Shaping a minibinder against 3-hydroxylacyl-ACP dehydratase

The target, 3-hydroxylacyl-ACP dehydratase from Pseudomonadota: MSKQMYDVTTMLPHQKPMLMVSEIVACDDHSLSARACIEKDNPLLEKDGLFPGHAALELLAQASGLFLGLHVAGEARPGAIVSVRNMQVYTPWLSVNDSLMIETRFLGGSESAAMFQGQVMHHQSVVMEAMLTVSSFPEGGMA

The starting binder, 73 residues long: MVKVKKIKQEDSNTVNIEVEDEDGKEYLFSFVFGDYGYYLTVTGISSEISSLKLFKIIHEAVEIAEEYLKENQ

Predicted structure:
């Protein structure tokens, strides 16, 4: 049922050039696979067009937001990260025009803290992986 | 640019760092450096933060923490 026909530009608010995920490749009840390309105007690029591997955390956050948007009726939100665990960076530098696959798996959690295991790949190599927790709380937190 | 409020090496590859952003908000990180990268725990966020802003803060903090670790070897 989950289709790569989803229009990512309508699912994440005002994120160009920050909207890096270009399409959803697959989605089921527990996971989402997405594709991204490092564009020339990417705001996370260093000088000389290099994209640091830990910047792929943004891709995981966007993919996790897309998963929540698809499985919870309502608006997708930019990533509101509560924690990052077990973050490993295997590819310290990527370049403009590199094509990436993002895989995220929902591990469970509450409305206030949704946990995901994610990885970003370039071709057959893992760029980085992490477990992240995102909050669905409105601004102002749990007060 | 973040400002370092506190930084301490806890063991041979662990650095705890507290930084302050340009808005005066503070962040506490624990970095455990390994062969291929690092394990990160974010412990001191007073409110929700956008992923972009958090990435930028982490980017600056990890470079400071790694340099600190090298200097104390």
């Amino acid at each position: 049922m989950s289709k790569q026909m989803y229009d990512v530009t309508t699912m994440l608010p005002h994120q160009k050039p920050m909207l890096m995920v270009s399409e959803i490749v697959a989605c089921d009840d527990h996971s989402l696979s997405a594709r991204a390309c490092i564009e020339k105007d990417n705001p996370l690029l260093e000088k000389d067009g290099l994209f640091p591997g830990h910047a792929a955390l943004e891709l995981l956050a966007q993919a996790s937001g897309l998963f929540l948007g698809l499985h919870v009726a309502g608006e997708a939100r930019p990533g509101a990260i509560v924690s990052v665990r077990n973050m490993q960076v295997y590819t310290p530098w990527l370049s403009v025009n590199d094509s990436l696959m993002i895989e995220t798996r929902f591990l469970g959690g509450s409305e206030s803290a949704a946990m995901f295991q994610g990885q970003v790949m370039h071709h057959q190599s893992v760029v980085m992986e992490a477990m992240l927790t995102v909050s669905s709380f409105p601004e102002g937190g749990m007060a | 640019m973040v400002k370092v409020k506190k930084i301490k090496q806890e063991d041979s590859n662990t650095v705890n760092i507290e930084v302050e952003d340009e808005d005066g908000k503070e962040y506490l990180f624990s970095f455990v450096f390994g062969d291929y990268g690092y394990y990160l725990t974010v412990t001191g966020i007073s409110s929700e933060i956008s992923s972009l802003k958090l990435f930028k803060i982490i980017h600056e903090a990890v470079e400071i923490a790694e340099e600190y670790l090298k200097e104390n070897q």

The site on the target includes a helix bearing His54, Ala55, Leu57 and Glu58, a stretch of strand and loop from Gly79 to Trp93, and loop residues Met18, Pro43, Leu44, Glu46 and Pro52. Nothing here is measured: all structures and effects on binding are computed. Each mutant is compared with the parent sequence, meaning the best binder so far, and mutations are always in the binder.

1. The starting binder has no reliably modelled position on the target. Does Phe55→Val, in its first helix, make a better or a worse binder? A far better one, by prediction, and this becomes the parent sequence. Val55 nestles against target Leu44, Ala55 and Leu57, a hydrophobic patch that probably lacks room for a ring.

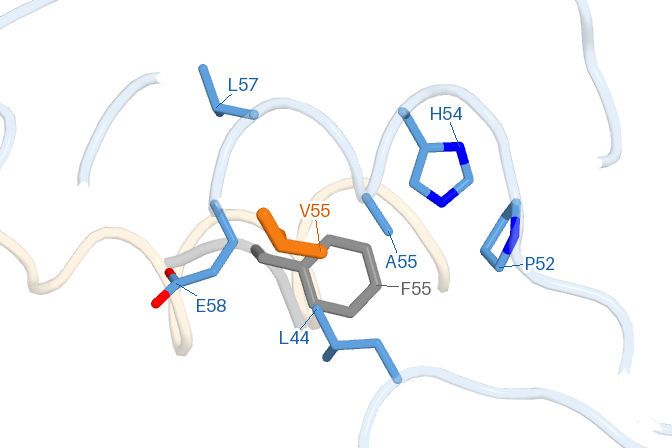
Phe55→Val near target Leu44, Ala55 and Leu57, with the old side chain gray, the new one orange and target residues blue. Each close-up shows one of several predicted models, with close polar atoms joined by dashes; only those that persist from model to model count as bonds in the text.

2. Binder strand residue Tyr38 hydrogen-bonds to target His54 and pairs backbones with Val89, loop residue Ile49 pairs with Ile81, and Val62 grazes His54. How does Tyr38→Gln + Ile49→Leu + Val62→Thr affect recognition? Predicted recognition suffers. Thr62 still grazes His54, but Gln38 and Leu49 make only faint contact. The lost hydrogen bonds may outweigh new helix contacts with target Pro43 and Trp93.

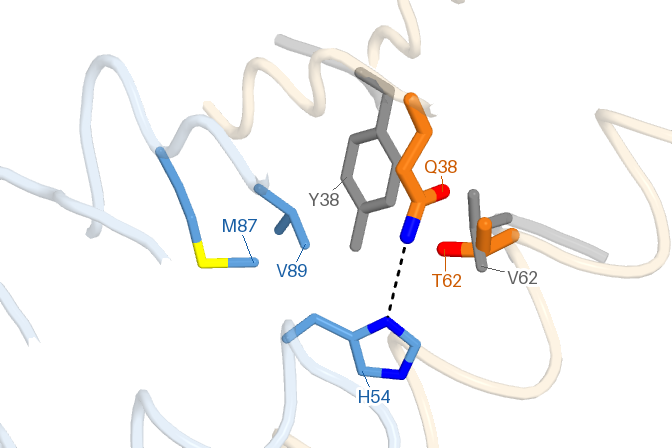
Tyr38→Gln and Val62→Thr near target His54, Met87 and Val89.

3. Binder Val55 fills the patch at target Leu44, Ala55 and Leu57. With Val55→Gln, do we lose affinity? Yes, predicted affinity falls sharply. The model can no longer place the binder with confidence, presumably because a longer, polar side chain suits this snug, greasy spot poorly.

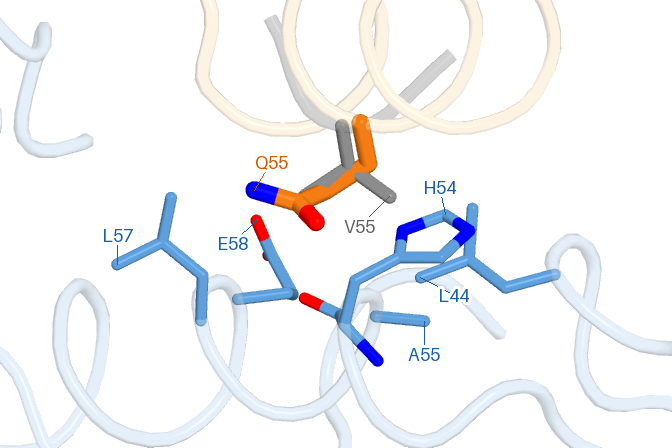
Val55→Gln near target Leu44, Ala55 and Leu57.

4. Binder Tyr38 and helix residue Ile58 both lean on target His54, while Ile49 holds Ile81. Is the interaction reinforced by Tyr38→Glu + Ile49→Phe + Ile58→Val? No, it is predicted to weaken. Val58 still reaches His54, but Glu38 retains only Val89, Phe49 loses steady contact, and binder Leu52 drops its backbone hydrogen bond to target Glu58. Any of these losses could matter.

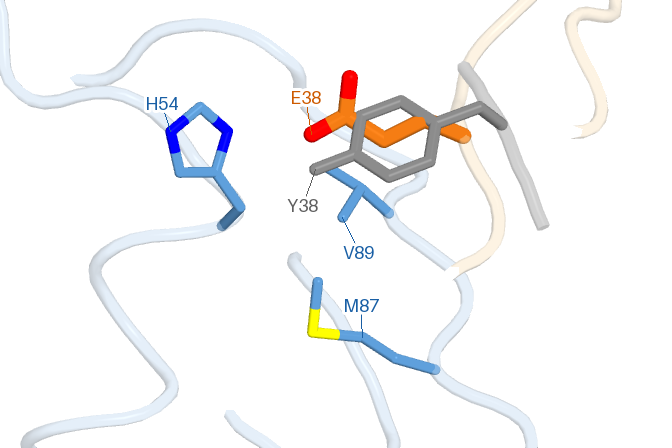
Tyr38→Glu near target His54, Met87 and Val89.

5. Binder Leu40 pairs with target Met87 along the strand; in the helix, Leu54 rests on target Ile81 and Lys56 brushes Leu44. Is Leu40→Ile + Leu54→His + Lys56→Arg a better or a worse binder? Worse, the model says. Ile40 and His54 keep their predecessors' contacts, while Arg56 makes no lasting one. Binder Tyr39 releases target Asn86 and binder Ile49 unpairs from Ile81, suggesting a shifted fit.

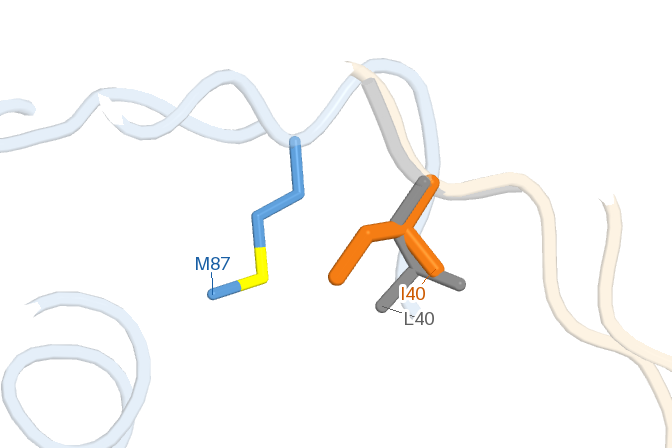
Leu40→Ile beside target Met87.

6. Binder Ile58 lies against target His54. What does Ile58→Phe do to recognition? Computed recognition declines. The ring trades His54 for target Leu57, Val84 and Met87, and binder Leu52 loses its bond to target Glu58. Extra bulk may nudge the helix out of place, even while touching more residues.

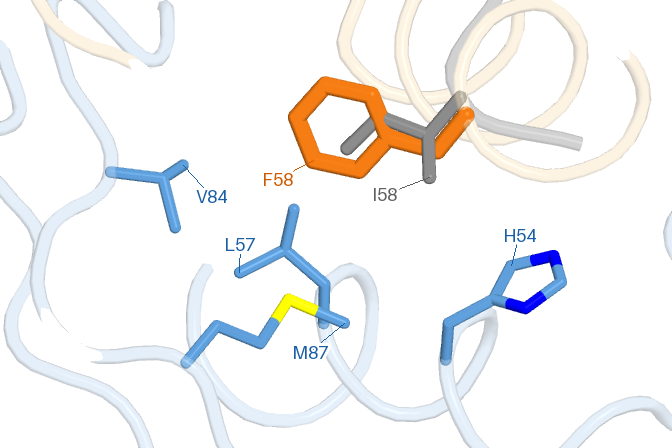
Ile58→Phe among target His54, Leu57, Val84 and Met87.

7. On the binder strand, Tyr39 hydrogen-bonds to target Asn86 and lies against it and Gln88. Does Tyr39→Ile cost affinity? No, predicted affinity is about the same, and the parent sequence stays. Ile39 touches both residues without the hydrogen bond, so that bond seems dispensable.

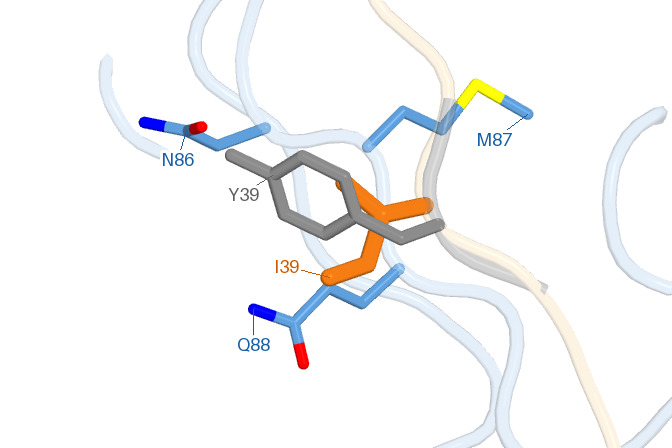
Tyr39→Ile beside target Asn86, Met87 and Gln88.

8. Binder Tyr38 hydrogen-bonds to target His54, helix residue Ser51 does so to Glu58, and Val55 occupies the Leu44 patch. Would Tyr38→Phe + Ser51→Met + Val55→Ile strengthen the interaction? No, the prediction is a weaker one. Met51 adds target Leu57 and Ile55 adds His54, but both hydrogen bonds vanish, as do backbone bonds to Ile81 and Glu58. Added grease apparently cannot replace them.

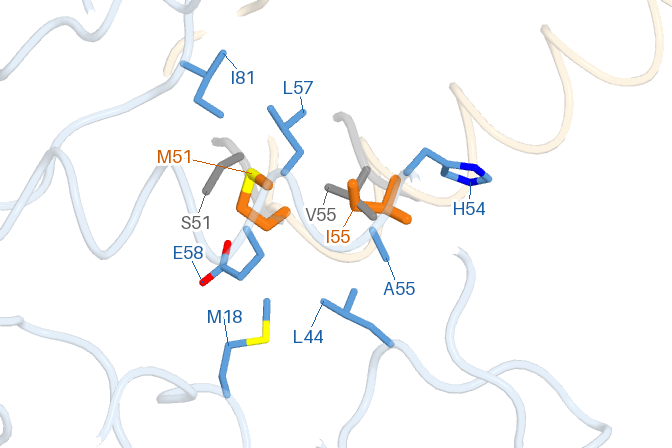
Val55→Ile and Ser51→Met near target Leu44, His54, Leu57, Glu58 and Ile81.

9. In the binder helix, Leu52 touches target Met18 and Leu44, Leu54 touches Ile81, and Val55 sits by Leu57. Does Leu52→Met + Leu54→Ala + Val55→Arg give a better or a worse binder? A far worse one in the model, with no dependable docking. Burying arginine's charge is the natural suspect, given the glutamine result, though this mutant does not isolate it.

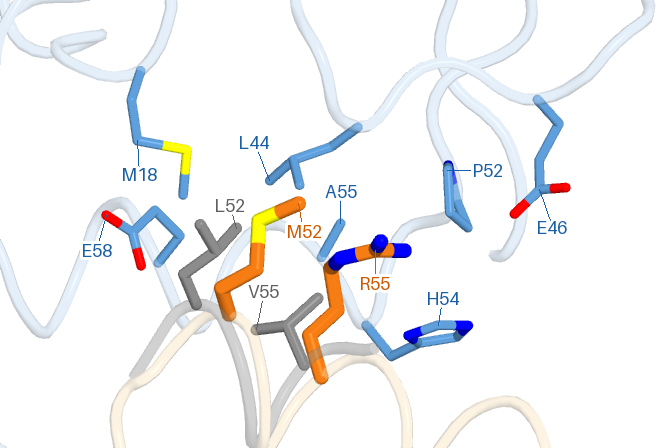
Val55→Arg and Leu52→Met near target Met18, Leu44, Ala55 and Glu58.

10. In the binder's loops, Tyr36 skims target Val89 through Pro92 and Glu48 meets Val82 and Phe137; helix residue Leu52 covers Met18 and Leu44. How does recognition respond to Tyr36→Asp + Glu48→Pro + Leu52→Phe? It improves greatly in the prediction, and all three enter the parent sequence. Asp36 skims Tyr90 and Pro92, Pro48 keeps Phe137, and Phe52 adds Pro43 while retaining the backbone bond to target Glu58. Fuller hydrophobic coverage or a stiffer loop could explain it, but the credit cannot be divided.

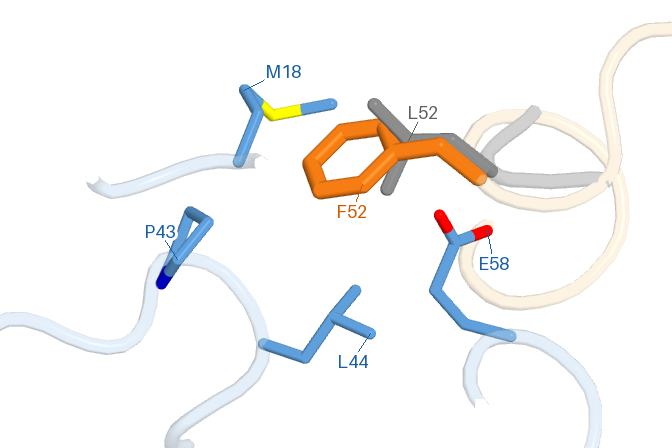
Leu52→Phe near target Met18, Pro43, Leu44 and Glu58.

11. Binder Ile58 still rests against target His54. If we make Ile58→Tyr, do we lose affinity? Yes, modelled affinity drops. Tyr58 keeps His54 and adds target Met87, yet like phenylalanine it is probably too bulky here.

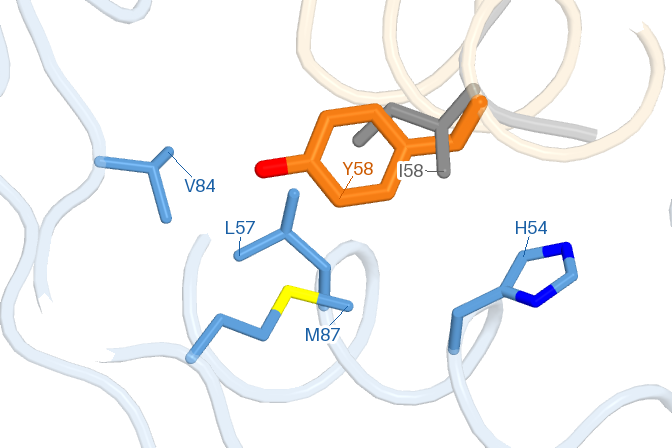
Ile58→Tyr among target His54, Leu57, Val84 and Met87.

12. Binder Ile49 and Leu54 both engage target Ile81, and Lys56 now lies against Leu44. Is the interaction reinforced by Ile49→Gln + Leu54→Ile + Lys56→Asn? No, it is predicted to be badly undermined. Both Ile81 contacts survive, Asn56 only brushes Leu44, and binder His59 leaves target Pro52. These modest changes hardly explain so large a fall.

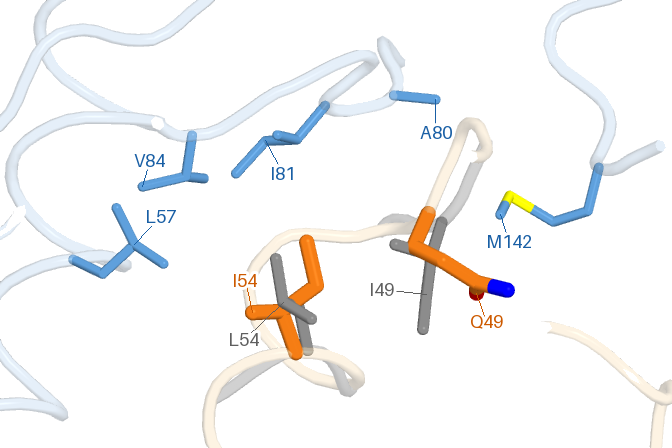
Ile49→Gln and Leu54→Ile near target Leu57, Ala80 and Ile81.

13. From the binder helix, His59 hydrogen-bonds to target Glu46 and His54 and touches Pro52. Does His59→Glu make a better or a worse binder? A much worse one, as computed. Both hydrogen bonds disappear, and Glu59 sits close to Glu46, where the two negative charges likely repel.

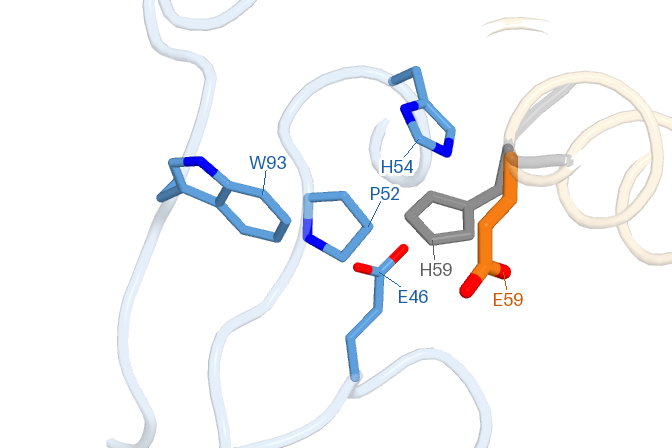
His59→Glu near target Glu46, Pro52 and His54.

14. Binder strand residue Thr41 has no persistent contact with the target. What is the effect of Thr41→Asp on recognition? Predicted recognition improves, and Asp41 joins the parent sequence. It lightly touches target Val84, Arg85 and Asn86. Attraction to the positive Arg85 is plausible, although this model shows no salt bridge.

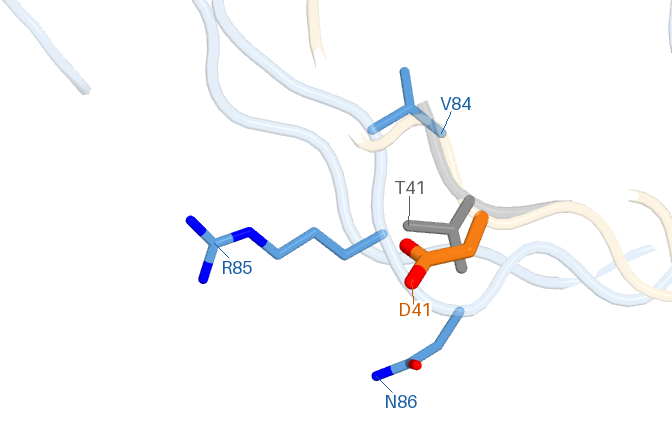
Thr41→Asp near target Val84, Arg85 and Asn86.

15. Binder Lys56 lies against target Leu44. Do we give up affinity with Lys56→Ile? No, the expected affinity holds about level, and the parent sequence is unchanged. Ile56 only grazes Leu44, suggesting that neither close contact nor lysine's charge is essential here.

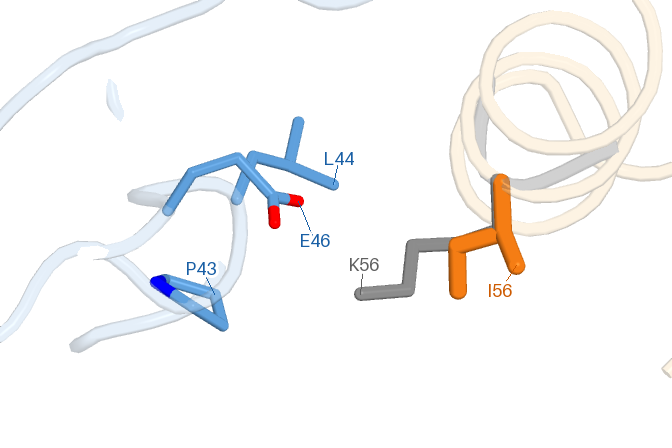
Lys56→Ile near target Pro43, Leu44 and Glu46.

16. Binder Asp41 sits at the edge of target Val84, Arg85 and Asn86. Is Asp41→Phe likely to tighten the interaction? No, the model has it loosening. Phe41 finds no stable partner, and removing the negative charge may forfeit an attraction to Arg85.

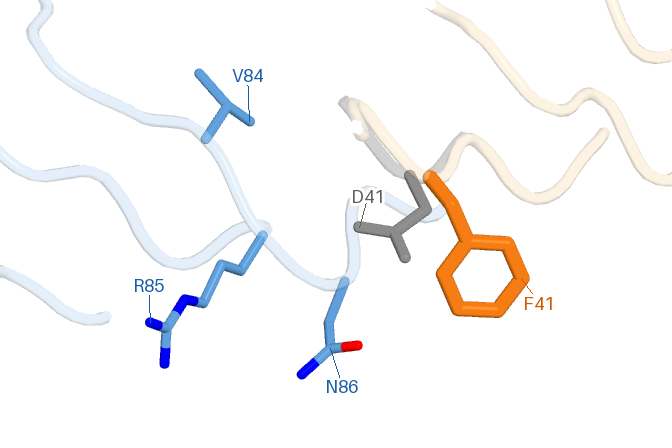
Asp41→Phe near target Val84, Arg85 and Asn86.

17. Just before the binder strand, Gly37 brushes target Val89. Is the Gly37→Ile mutant a better or a worse binder? Worse, by prediction. Ile37 gains firmer contact with Val89 and Tyr90, so contacts do not explain the result; perhaps the loop needs glycine's backbone freedom.

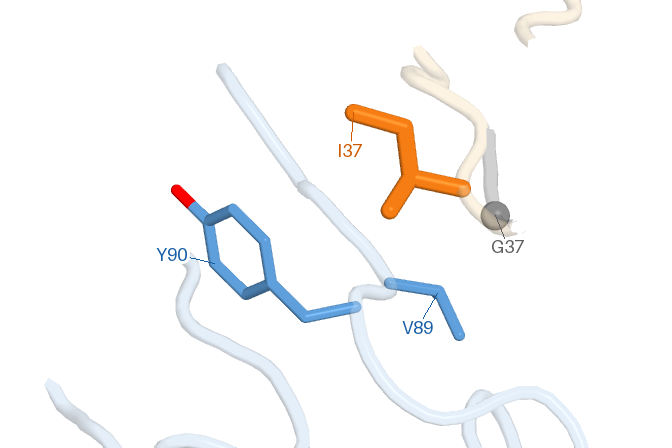
Gly37→Ile beside target Val89 and Tyr90.

18. Binder Ile49 pairs its backbone with target Ile81. How does Ile49→Phe, on its own, affect recognition? Modelled recognition suffers. The pairing persists, and target Glu46 exchanges its hydrogen bond with binder His59 for a salt bridge with binder Lys56. The ring may shift the neighbouring helix unfavourably.

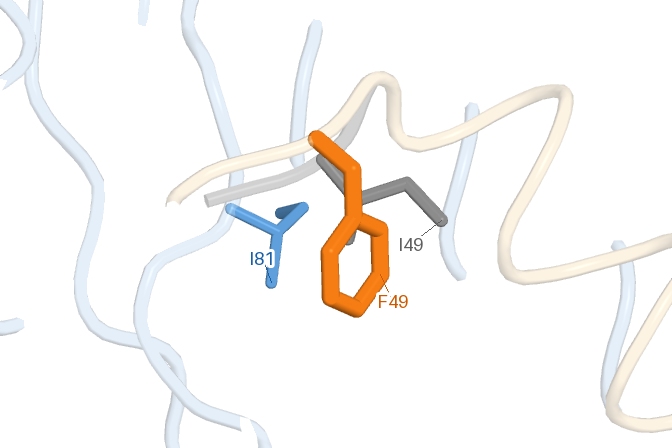
Ile49→Phe beside target Ile81.

19. Binder Leu40 meets target Met87 through both backbone and side chain. With Leu40→Met, do we lose affinity? No, predicted affinity stays comparable, and we keep the parent sequence. Met40 preserves both contacts, probably because it is similarly sized and hydrophobic. Binder Asp41 forms a salt bridge with target Arg85 and binder Ile49 settles against Ile81, without a net gain.

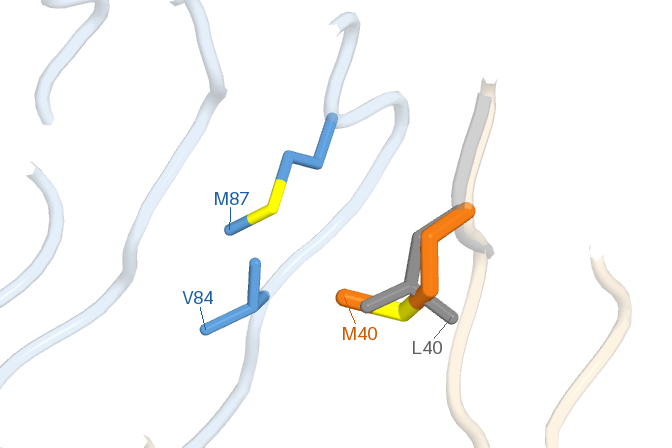
Leu40→Met near target Val84 and Met87.

The best design is mutant 14, carrying Tyr36→Asp + Thr41→Asp + Glu48→Pro + Leu52→Phe + Phe55→Val. It is confidently placed and predicted to bind far better than the start.

Its sequence: MVKVKKIKQEDSNTVNIEVEDEDGKEYLFSFVFGDDGYYLDVTGISSPISSFKLVKIIHEAVEIAEEYLKENQ

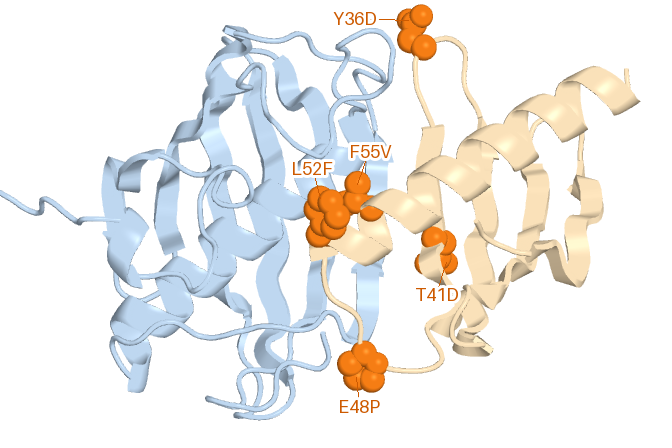
The final complex, with the target pale blue, the binder pale orange and side chains that differ from the start as orange spheres.

What does this target want from a binder? The predictions favor a helix with a small hydrophobic residue, Val55, against target Leu44, Ala55 and Leu57, and His59 hydrogen-bonding to target Glu46 and His54. They also favor a compact aliphatic residue at binder position 58. Binder Ser51 bonds to target Glu58, binder Leu54 covers Leu57 and Ile81, and binder Phe52 covers Met18, Pro43 and Leu44, though none is tested alone; Phe52 earns its place alongside Asp36 and Pro48.

Beside the helix, the models favor backbone pairing of binder Tyr38, Leu40 and Ile49 with target Val89, Met87 and Ile81 respectively, with Tyr38 also bonding to His54, binder Val42 against Val84, and an acid at binder position 41 near Arg85. Binder positions 39 and 56 tolerate isoleucine, and 40 tolerates methionine.

The predictions argue against aromatic or long polar side chains at binder position 55, rings at 41, 49 and 58, glutamate at 59, and isoleucine in place of Gly37. Touching more of the target does not by itself improve predicted binding.